# Substitutions in an antibody Fv against a cupin domain protein

The starting design was an antibody Fv modelled with its heavy and light chains against the strands and adjoining loops of a cupin type-2 domain-containing protein from Eubacteriales. All structures and effects on binding here are a prediction model's presumably reasonable guesses, not measurements.

Target sequence: MEIVNFLRQPAQIESVHGGEGLCRNCRVLGPESFDTPVRFLYYTVLPSGASFGEHTHGDDNEVYLVLEGSGLYSMNGEAASVEAGDVLINKPFAFHFLKNTGDSEMRVLVFEVYNR

Starting design: VH: EVKLHQSGAELVNPGASVKISCKAPGYTFTSFNMEWVKQRPGHGLEWIGEIIPRNGRTNYNEKFKDKATFTADTSSNTAYMQLSSLTSDDSAVYYCAKGAGFYWGQGTTVTVSS VL: DIELTQSPSSMYASLGERVTITCKASQDISGVLNWFQQKPGKSPKTLIYHTNRLKDGVPSRFSGSGSGQDYSLIISSLEFEDMGIYYCLQYYGRPLTFGGGTKLELK

Predicted complex (target, then binder):
Amino acid sequence: MEIVNFLRQPAQIESVHGGEGLCRNCRVLGPESFDTPVRFLYYTVLPSGASFGEHTHGDDNEVYLVLEGSGLYSMNGEAASVEAGDVLINKPFAFHFLKNTGDSEMRVLVFEVYNR
Amino acid sequence: EVKLHQSGAELVNPGASVKISCKAPGYTFTSFNMEWVKQRPGHGLEWIGEIIPRNGRTNYNEKFKDKATFTADTSSNTAYMQLSSLTSDDSAVYYCAKGAGFYWGQGTTVTVSS
Amino acid sequence: DIELTQSPSSMYASLGERVTITCKASQDISGVLNWFQQKPGKSPKTLIYHTNRLKDGVPSRFSGSGSGQDYSLIISSLEFEDMGIYYCLQYYGRPLTFGGGTKLELK
Repeated sequence: MEIVNFLRQPAQIESVHGGEGLCRNCRVLGPESFDTPVRFLYYTVLPSGASFGEHTHGDDNEVYLVLEGSGLYSMNGEAASVEAGDVLINKPFAFHFLKNTGDSEMRVLVFEVYNR
Repeated sequence: EVKLHQSGAELVNPGASVKISCKAPGYTFTSFNMEWVKQRPGHGLEWIGEIIPRNGRTNYNEKFKDKATFTADTSSNTAYMQLSSLTSDDSAVYYCAKGAGFYWGQGTTVTVSS
Repeated sequence: DIELTQSPSSMYASLGERVTITCKASQDISGVLNWFQQKPGKSPKTLIYHTNRLKDGVPSRFSGSGSGQDYSLIISSLEFEDMGIYYCLQYYGRPLTFGGGTKLELK
């Protein structure tokens, strides 16, 4: 019941937060799957040059786990280079974006925990 | 408070090397790139390159790849730039800058005697 | 390399005047551009990040706009303390590159 293979889930081809390019965006689990304040779990594949557009968070933490690839990350205007194995913590109300600056696909797990 | 503090001014002979330090307290040193920038009077700003303290990787501007060497000491939250084989063209003010220039150090003046 | 062309290279302006400084990139940089002010003998001071975001402590008379290749810094009503040199910086690509600067002087 609670075992999901995110590599075999259907994905939407869409822009994420108005970013560049189109990503394969898979909603793996929604809030219905959790008894705690986890809003969702997404698996997103960014082609080279694609991005999650700049946006501002609500009262939650959003976590990006970089599984593969490399990119440019910015939180509140401060830039960081990121690679596979990096865990990116988007603080409540923070402005941020993520861009695939590598030559291959960037693969990211995304989950969000809201404050009740 | 983020406050980048650079080592003091240097007066050096041609052909020598210098090592400039940039102490970076007040934030998680490993999270952000550290940029190095050169400014000569009247010549604007030139990016020398950057170091990612989390993994020690560097990106050098091709113009400076044989001039500058970056290191970082995560135990002391300090980034370093070594400039080698100094000439009069290396006389400048050098800055460290965090997160693509969001915060800047006070600058280090290097003067190469001729 | 991504080139940034600032215009004008220098200008004179009167107190209270609206000032516009432009920065044109040689390619689309998706808004990944900051603006800095530098006064004589001082280190650069960030004003605007990511095209139009005002850094904390910067007066609200400063604003930024643009997209793609074309970006602007605007001072809505010039004050005496705004004299200095203004630079744009792109961090979309490597190497990072700066505009050539705009020297702003009181008329």

With each chain numbered sequentially, heavy Lys98 formed a salt bridge with target Glu78, which was flanked by heavy Phe32, Phe102 and Tyr103. Heavy Asn33 hydrogen-bonded to target Ser81, while heavy Arg54 and Arg57 paired with target Asp86 and Glu83, respectively. The light chain lay against target Asn76, Gly77, Ala79, Phe95, Phe97 and Lys99, among others.

1. Heavy p.Phe32Tyr left predicted affinity about the same. Either ring at this CDR-H1 position rested against target Glu78, and the added hydroxyl found no new partner. The starting design remained the baseline.

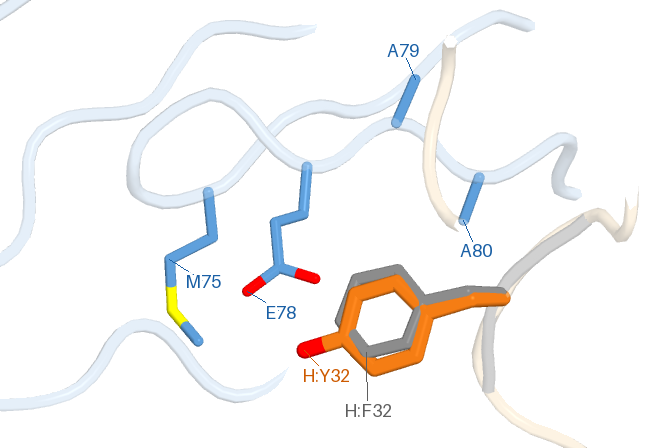
Heavy p.Phe32Tyr, with the old side chain in gray, the new one in orange, and target Met75, Glu78, Ala79 and Ala80 in blue. Each close-up shows one of several predicted models, with close polar atoms joined by dashes; only those that persist from model to model count as bonds in the text.

2. Heavy p.Arg57Lys was expected neither to help nor to hurt. Lysine preserved the salt bridge from CDR-H2 to target Glu83, suggesting that either positive side chain could serve. The baseline kept arginine.

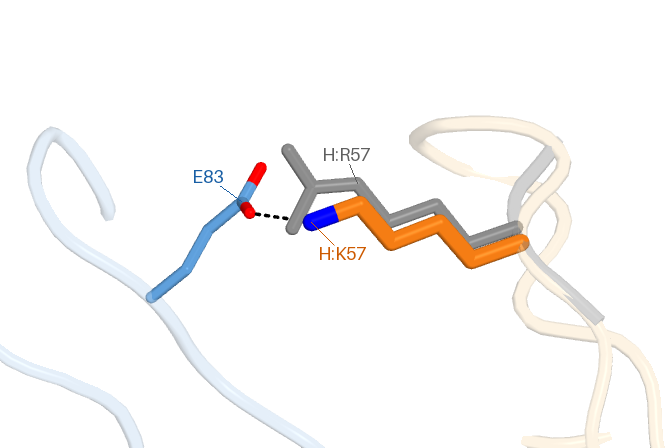
Heavy p.Arg57Lys beside target Glu83.

3. Light p.Ser30Thr performed on a par with the baseline in silico and was not kept. This CDR-L1 residue exchanged its hydrogen bond to target Glu20 for one to target Lys99, while still touching Glu20. Light Val32 also shifted from target Phe97 to Lys99, so gains and losses may have cancelled.

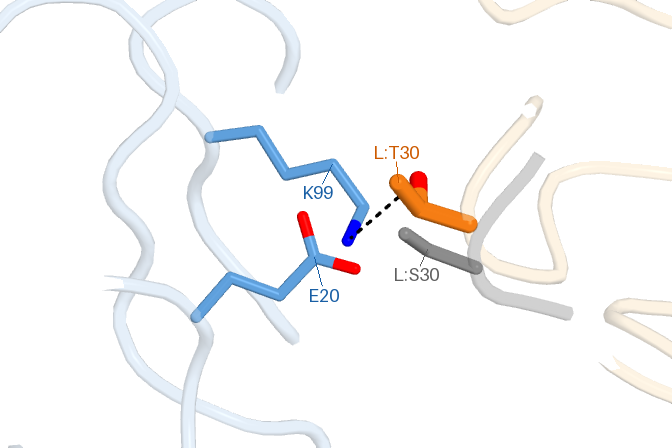
Light p.Ser30Thr with target Glu20 and Lys99.

4. Heavy p.Ile52Leu gave a far poorer predicted binder and was discarded. Isoleucine in CDR-H2 had rested on target Ser81, whereas the variant could not be placed reliably on the target. Leucine has the same size but branches farther from the backbone, so shape may have mattered, although that contact alone hardly explained so large a loss.

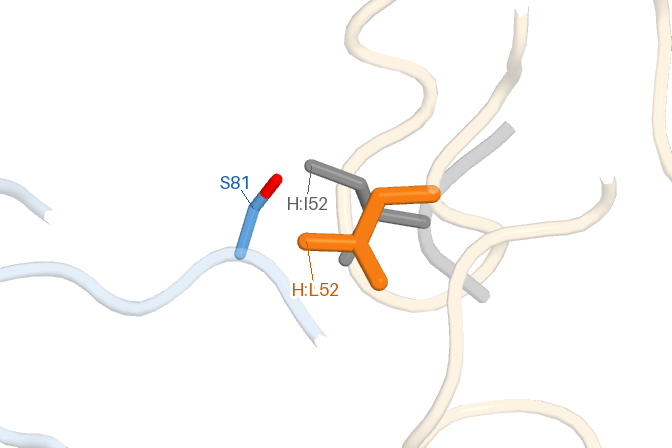
Heavy p.Ile52Leu near target Ser81.

5. Heavy p.Gly99Asn was expected to reduce affinity sharply. The CDR-H3 glycine had only grazed target Gly77, Glu78 and Ala79, and with asparagine no dependable complex emerged. There may have been no room for a side chain, or the loop may have needed a backbone conformation that favors glycine. Glycine stayed.

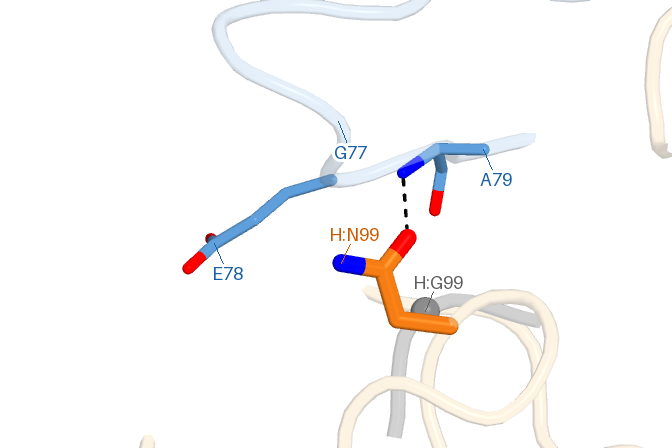
Heavy p.Gly99Asn alongside target Gly77, Glu78 and Ala79.

6. With heavy p.Ala100Ile, predicted affinity was higher. Alanine in CDR-H3 had scarcely reached target Ala79, while isoleucine packed against it. Burying more nonpolar surface there plausibly outweighed the packing lost elsewhere: heavy Asn33 on target Ala80, heavy Ile52 on target Ser81, and light Val32 on target Phe97. This variant became the baseline.

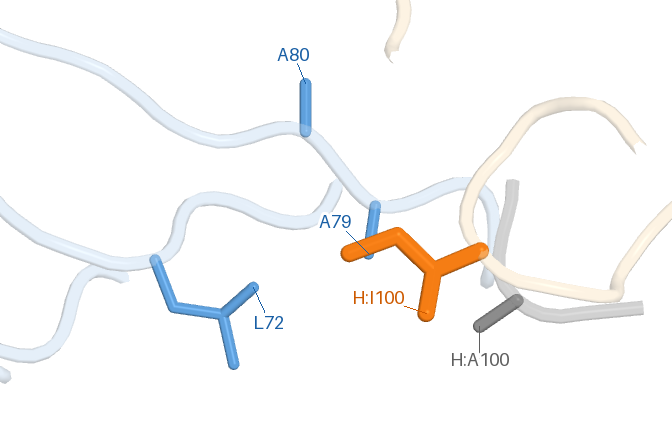
Heavy p.Ala100Ile with target Leu72, Ala79 and Ala80.

7. Light p.Tyr49Asn + p.Tyr91Ile underperformed by a wide margin in silico. Framework Tyr49 had covered target Asn76, Gly77 and Phe95, and Tyr91 of CDR-L3 had met target Leu72 and Ala79. The variant's position on the target was uncertain. Smaller side chains probably could not replace the broad aromatic surfaces, but neither substitution could be blamed individually. Both were dropped.

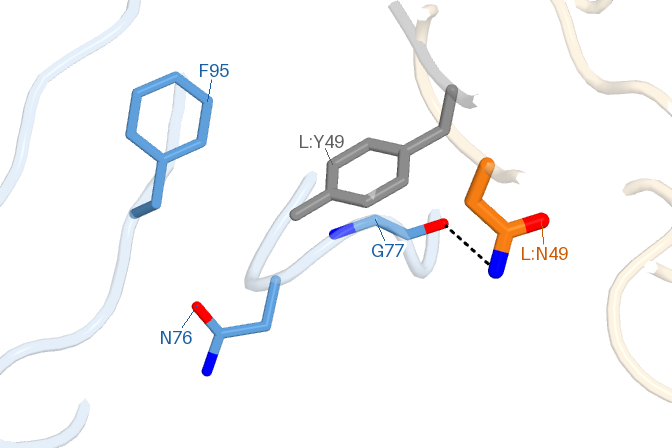
Light p.Tyr49Asn beside target Asn76, Gly77 and Phe95.

8. Light p.Tyr92Leu was expected to enhance affinity and joined heavy Ile100 in the baseline. Both residues at this CDR-L3 position lay against target Lys99. Elsewhere, heavy Asn33 regained its packing on target Ala80, and heavy Arg57 lost its packing on target Glu83. Leucine may have suited the lysine's hydrocarbon stem better, though the contacts did not clearly explain the gain.

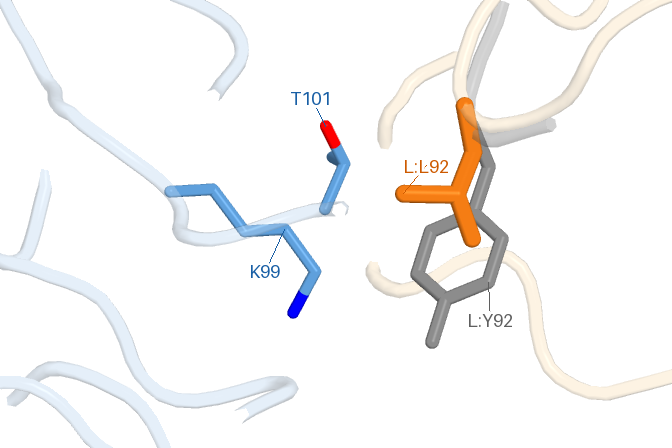
Light p.Tyr92Leu near target Lys99 and Thr101.

9. Heavy p.Phe32Tyr, repeated on the updated baseline, again gave a comparable predicted binder. Contact with target Glu78 persisted, consistent with the ring doing the work and the hydroxyl adding little. Phenylalanine was retained.

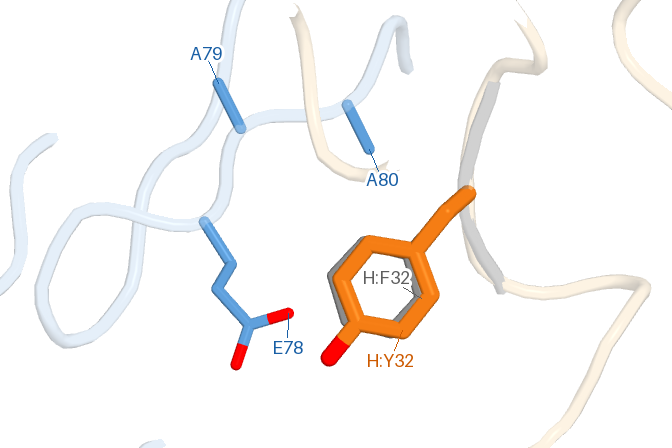
Heavy p.Phe32Tyr with target Glu78, Ala79 and Ala80.

10. Heavy p.Ser31Leu + light p.Tyr49Lys was expected to hurt greatly and was not adopted. Heavy Ser31 in CDR-H1 had only brushed target Ala80, while light Tyr49 had lain over target Asn76 and Gly77. No trustworthy arrangement was found for the variant. As in step 7, losing the framework tyrosine was a plausible cause, but the added bulk at heavy position 31 could also have contributed.

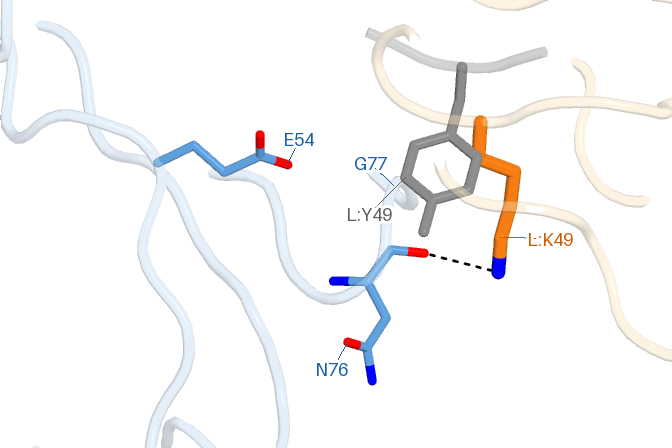
Light p.Tyr49Lys near target Glu54, Asn76 and Gly77.

11. Predicted affinity for heavy p.Asn33Ser + p.Phe102Arg was much lower. Asn33 in CDR-H1 had touched target Ala80 and hydrogen-bonded to the backbone and side chain of target Ser81; Phe102 in CDR-H3 had covered target Gly77 and Glu78. The variant had no convincing placement. Serine may have been too short to keep those bonds, or arginine a poor replacement for the ring despite the nearby negative charge. The baseline stood.

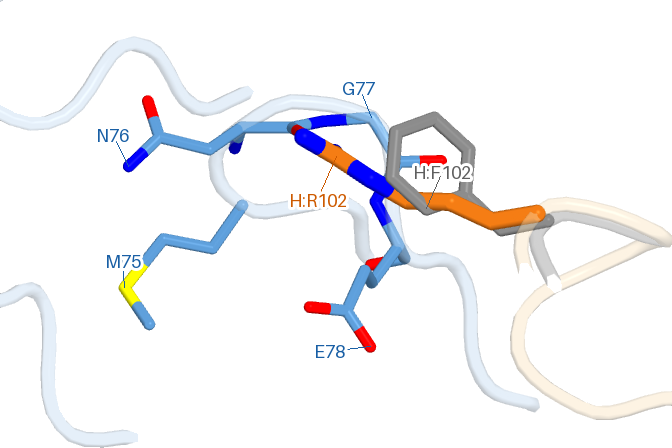
Heavy p.Phe102Arg, laid onto the earlier design's pose, with target Met75, Asn76, Gly77 and Glu78.

12. Heavy p.Lys98Arg made no appreciable difference in silico. The salt bridge from CDR-H3 to target Glu78 survived, suggesting that charge mattered more here than the group carrying it. Lysine remained in the baseline.

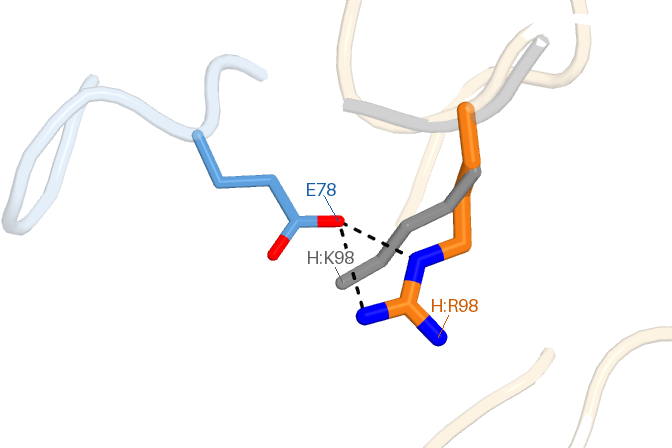
Heavy p.Lys98Arg beside target Glu78.

13. Heavy p.Arg54Lys + light p.Ser30Phe produced a much poorer predicted binder and was set aside. Heavy Arg54 in CDR-H2 had packed and formed a salt bridge with target Asp86 while hydrogen-bonding to the backbone of target Ser81. Light Ser30 had hydrogen-bonded to target Glu20. The new contacts were too uncertain to read. Lysine may have failed to span the partners of arginine's broad guanidinium group, or phenylalanine may have crowded a polar site.

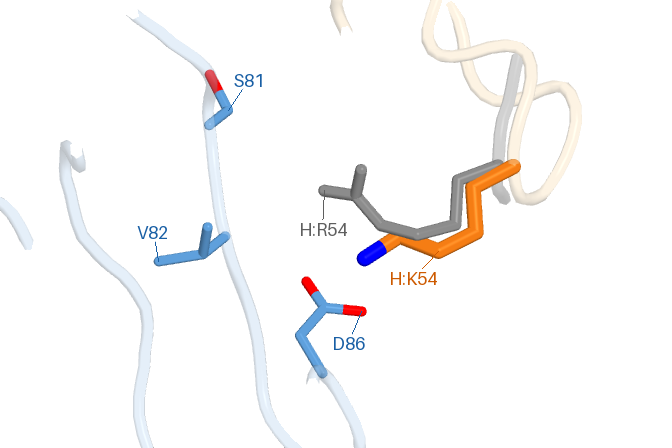
Heavy p.Arg54Lys, superimposed on the earlier design's pose, with target Ser81, Val82 and Asp86.

14. Heavy p.Asn33Lys was expected to reduce affinity severely and was not kept. Asparagine had packed on target Ala80 and hydrogen-bonded to target Ser81, but the lysine variant found no reliable fit. A compact amide can both donate and accept hydrogen bonds, a role that a long, charged donor probably could not fill. A need for that amide would also fit step 11.

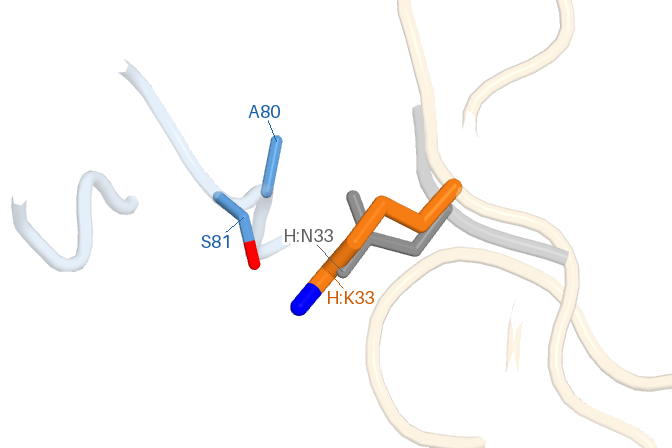
Heavy p.Asn33Lys, laid onto the earlier design's pose, with target Ala80 and Ser81.

15. Heavy p.Ile100Phe + light p.Val32Ile outperformed the baseline in silico, and both substitutions were kept. Heavy Phe100 extended its packing beyond target Ala79 to Leu72 and Ala80. In CDR-L1, valine had only skimmed target Leu72, whereas isoleucine settled against it and target Lys99. Fuller coverage of this nonpolar patch probably helped, though the credit could not be divided. Heavy Arg57 and light Tyr49 regained packing on target Glu83 and Phe95, respectively, and light Ser30 gained a hydrogen bond to target Lys99. In exchange, heavy Asn33 and Tyr103 stopped packing on target Ala80 and Glu78, and heavy Gly99 lost a backbone hydrogen bond to target Ala79.

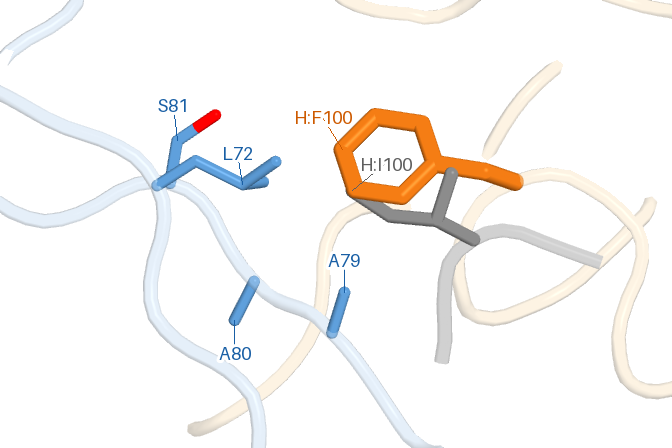
Heavy p.Ile100Phe with target Leu72, Ala79, Ala80 and Ser81.

The best design came from step 15 and was a far better predicted binder than the start, with a confidently modelled interface. Relative to the start, it carried heavy p.Ala100Phe + light p.Val32Ile + light p.Tyr92Leu.

Final design: VH: EVKLHQSGAELVNPGASVKISCKAPGYTFTSFNMEWVKQRPGHGLEWIGEIIPRNGRTNYNEKFKDKATFTADTSSNTAYMQLSSLTSDDSAVYYCAKGFGFYWGQGTTVTVSS VL: DIELTQSPSSMYASLGERVTITCKASQDISGILNWFQQKPGKSPKTLIYHTNRLKDGVPSRFSGSGSGQDYSLIISSLEFEDMGIYYCLQYLGRPLTFGGGTKLELK

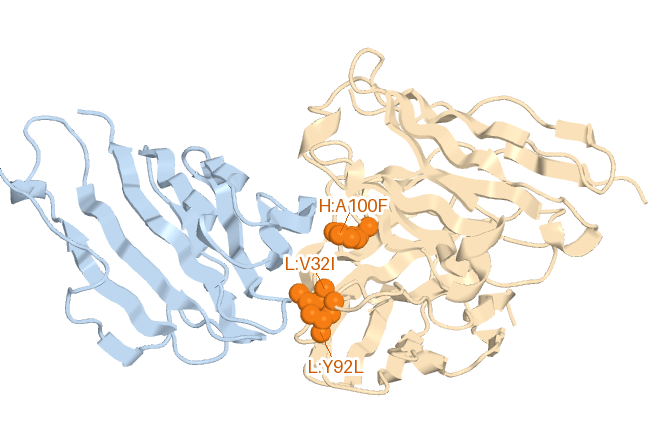
The whole final complex, with the target in pale blue, the binder in pale orange, and side chains that differ from the start as orange spheres.

Against this target, the predictions favored substantial nonpolar side chains over target Leu72, Ala79, Ala80 and Lys99: phenylalanine at heavy 100 together with isoleucine at light 32, and leucine at light 92. Around that patch, the favored designs kept positive charges facing target Glu78, Glu83 and Asp86, with lysine or arginine serving at heavy 98 and 57, and arginine retained at heavy 54. Either phenylalanine or tyrosine suited heavy 32.

The predictions also favored preserving heavy Asn33 for its hydrogen bonds to target Ser81, along with the branched heavy Ile52 and the tiny heavy Gly99. Replacing the rings of light Tyr49, light Tyr91 or heavy Phe102, shortening heavy Arg54, and adding bulk at heavy 31 or light 30 all looked best avoided, though each was tested only alongside another substitution.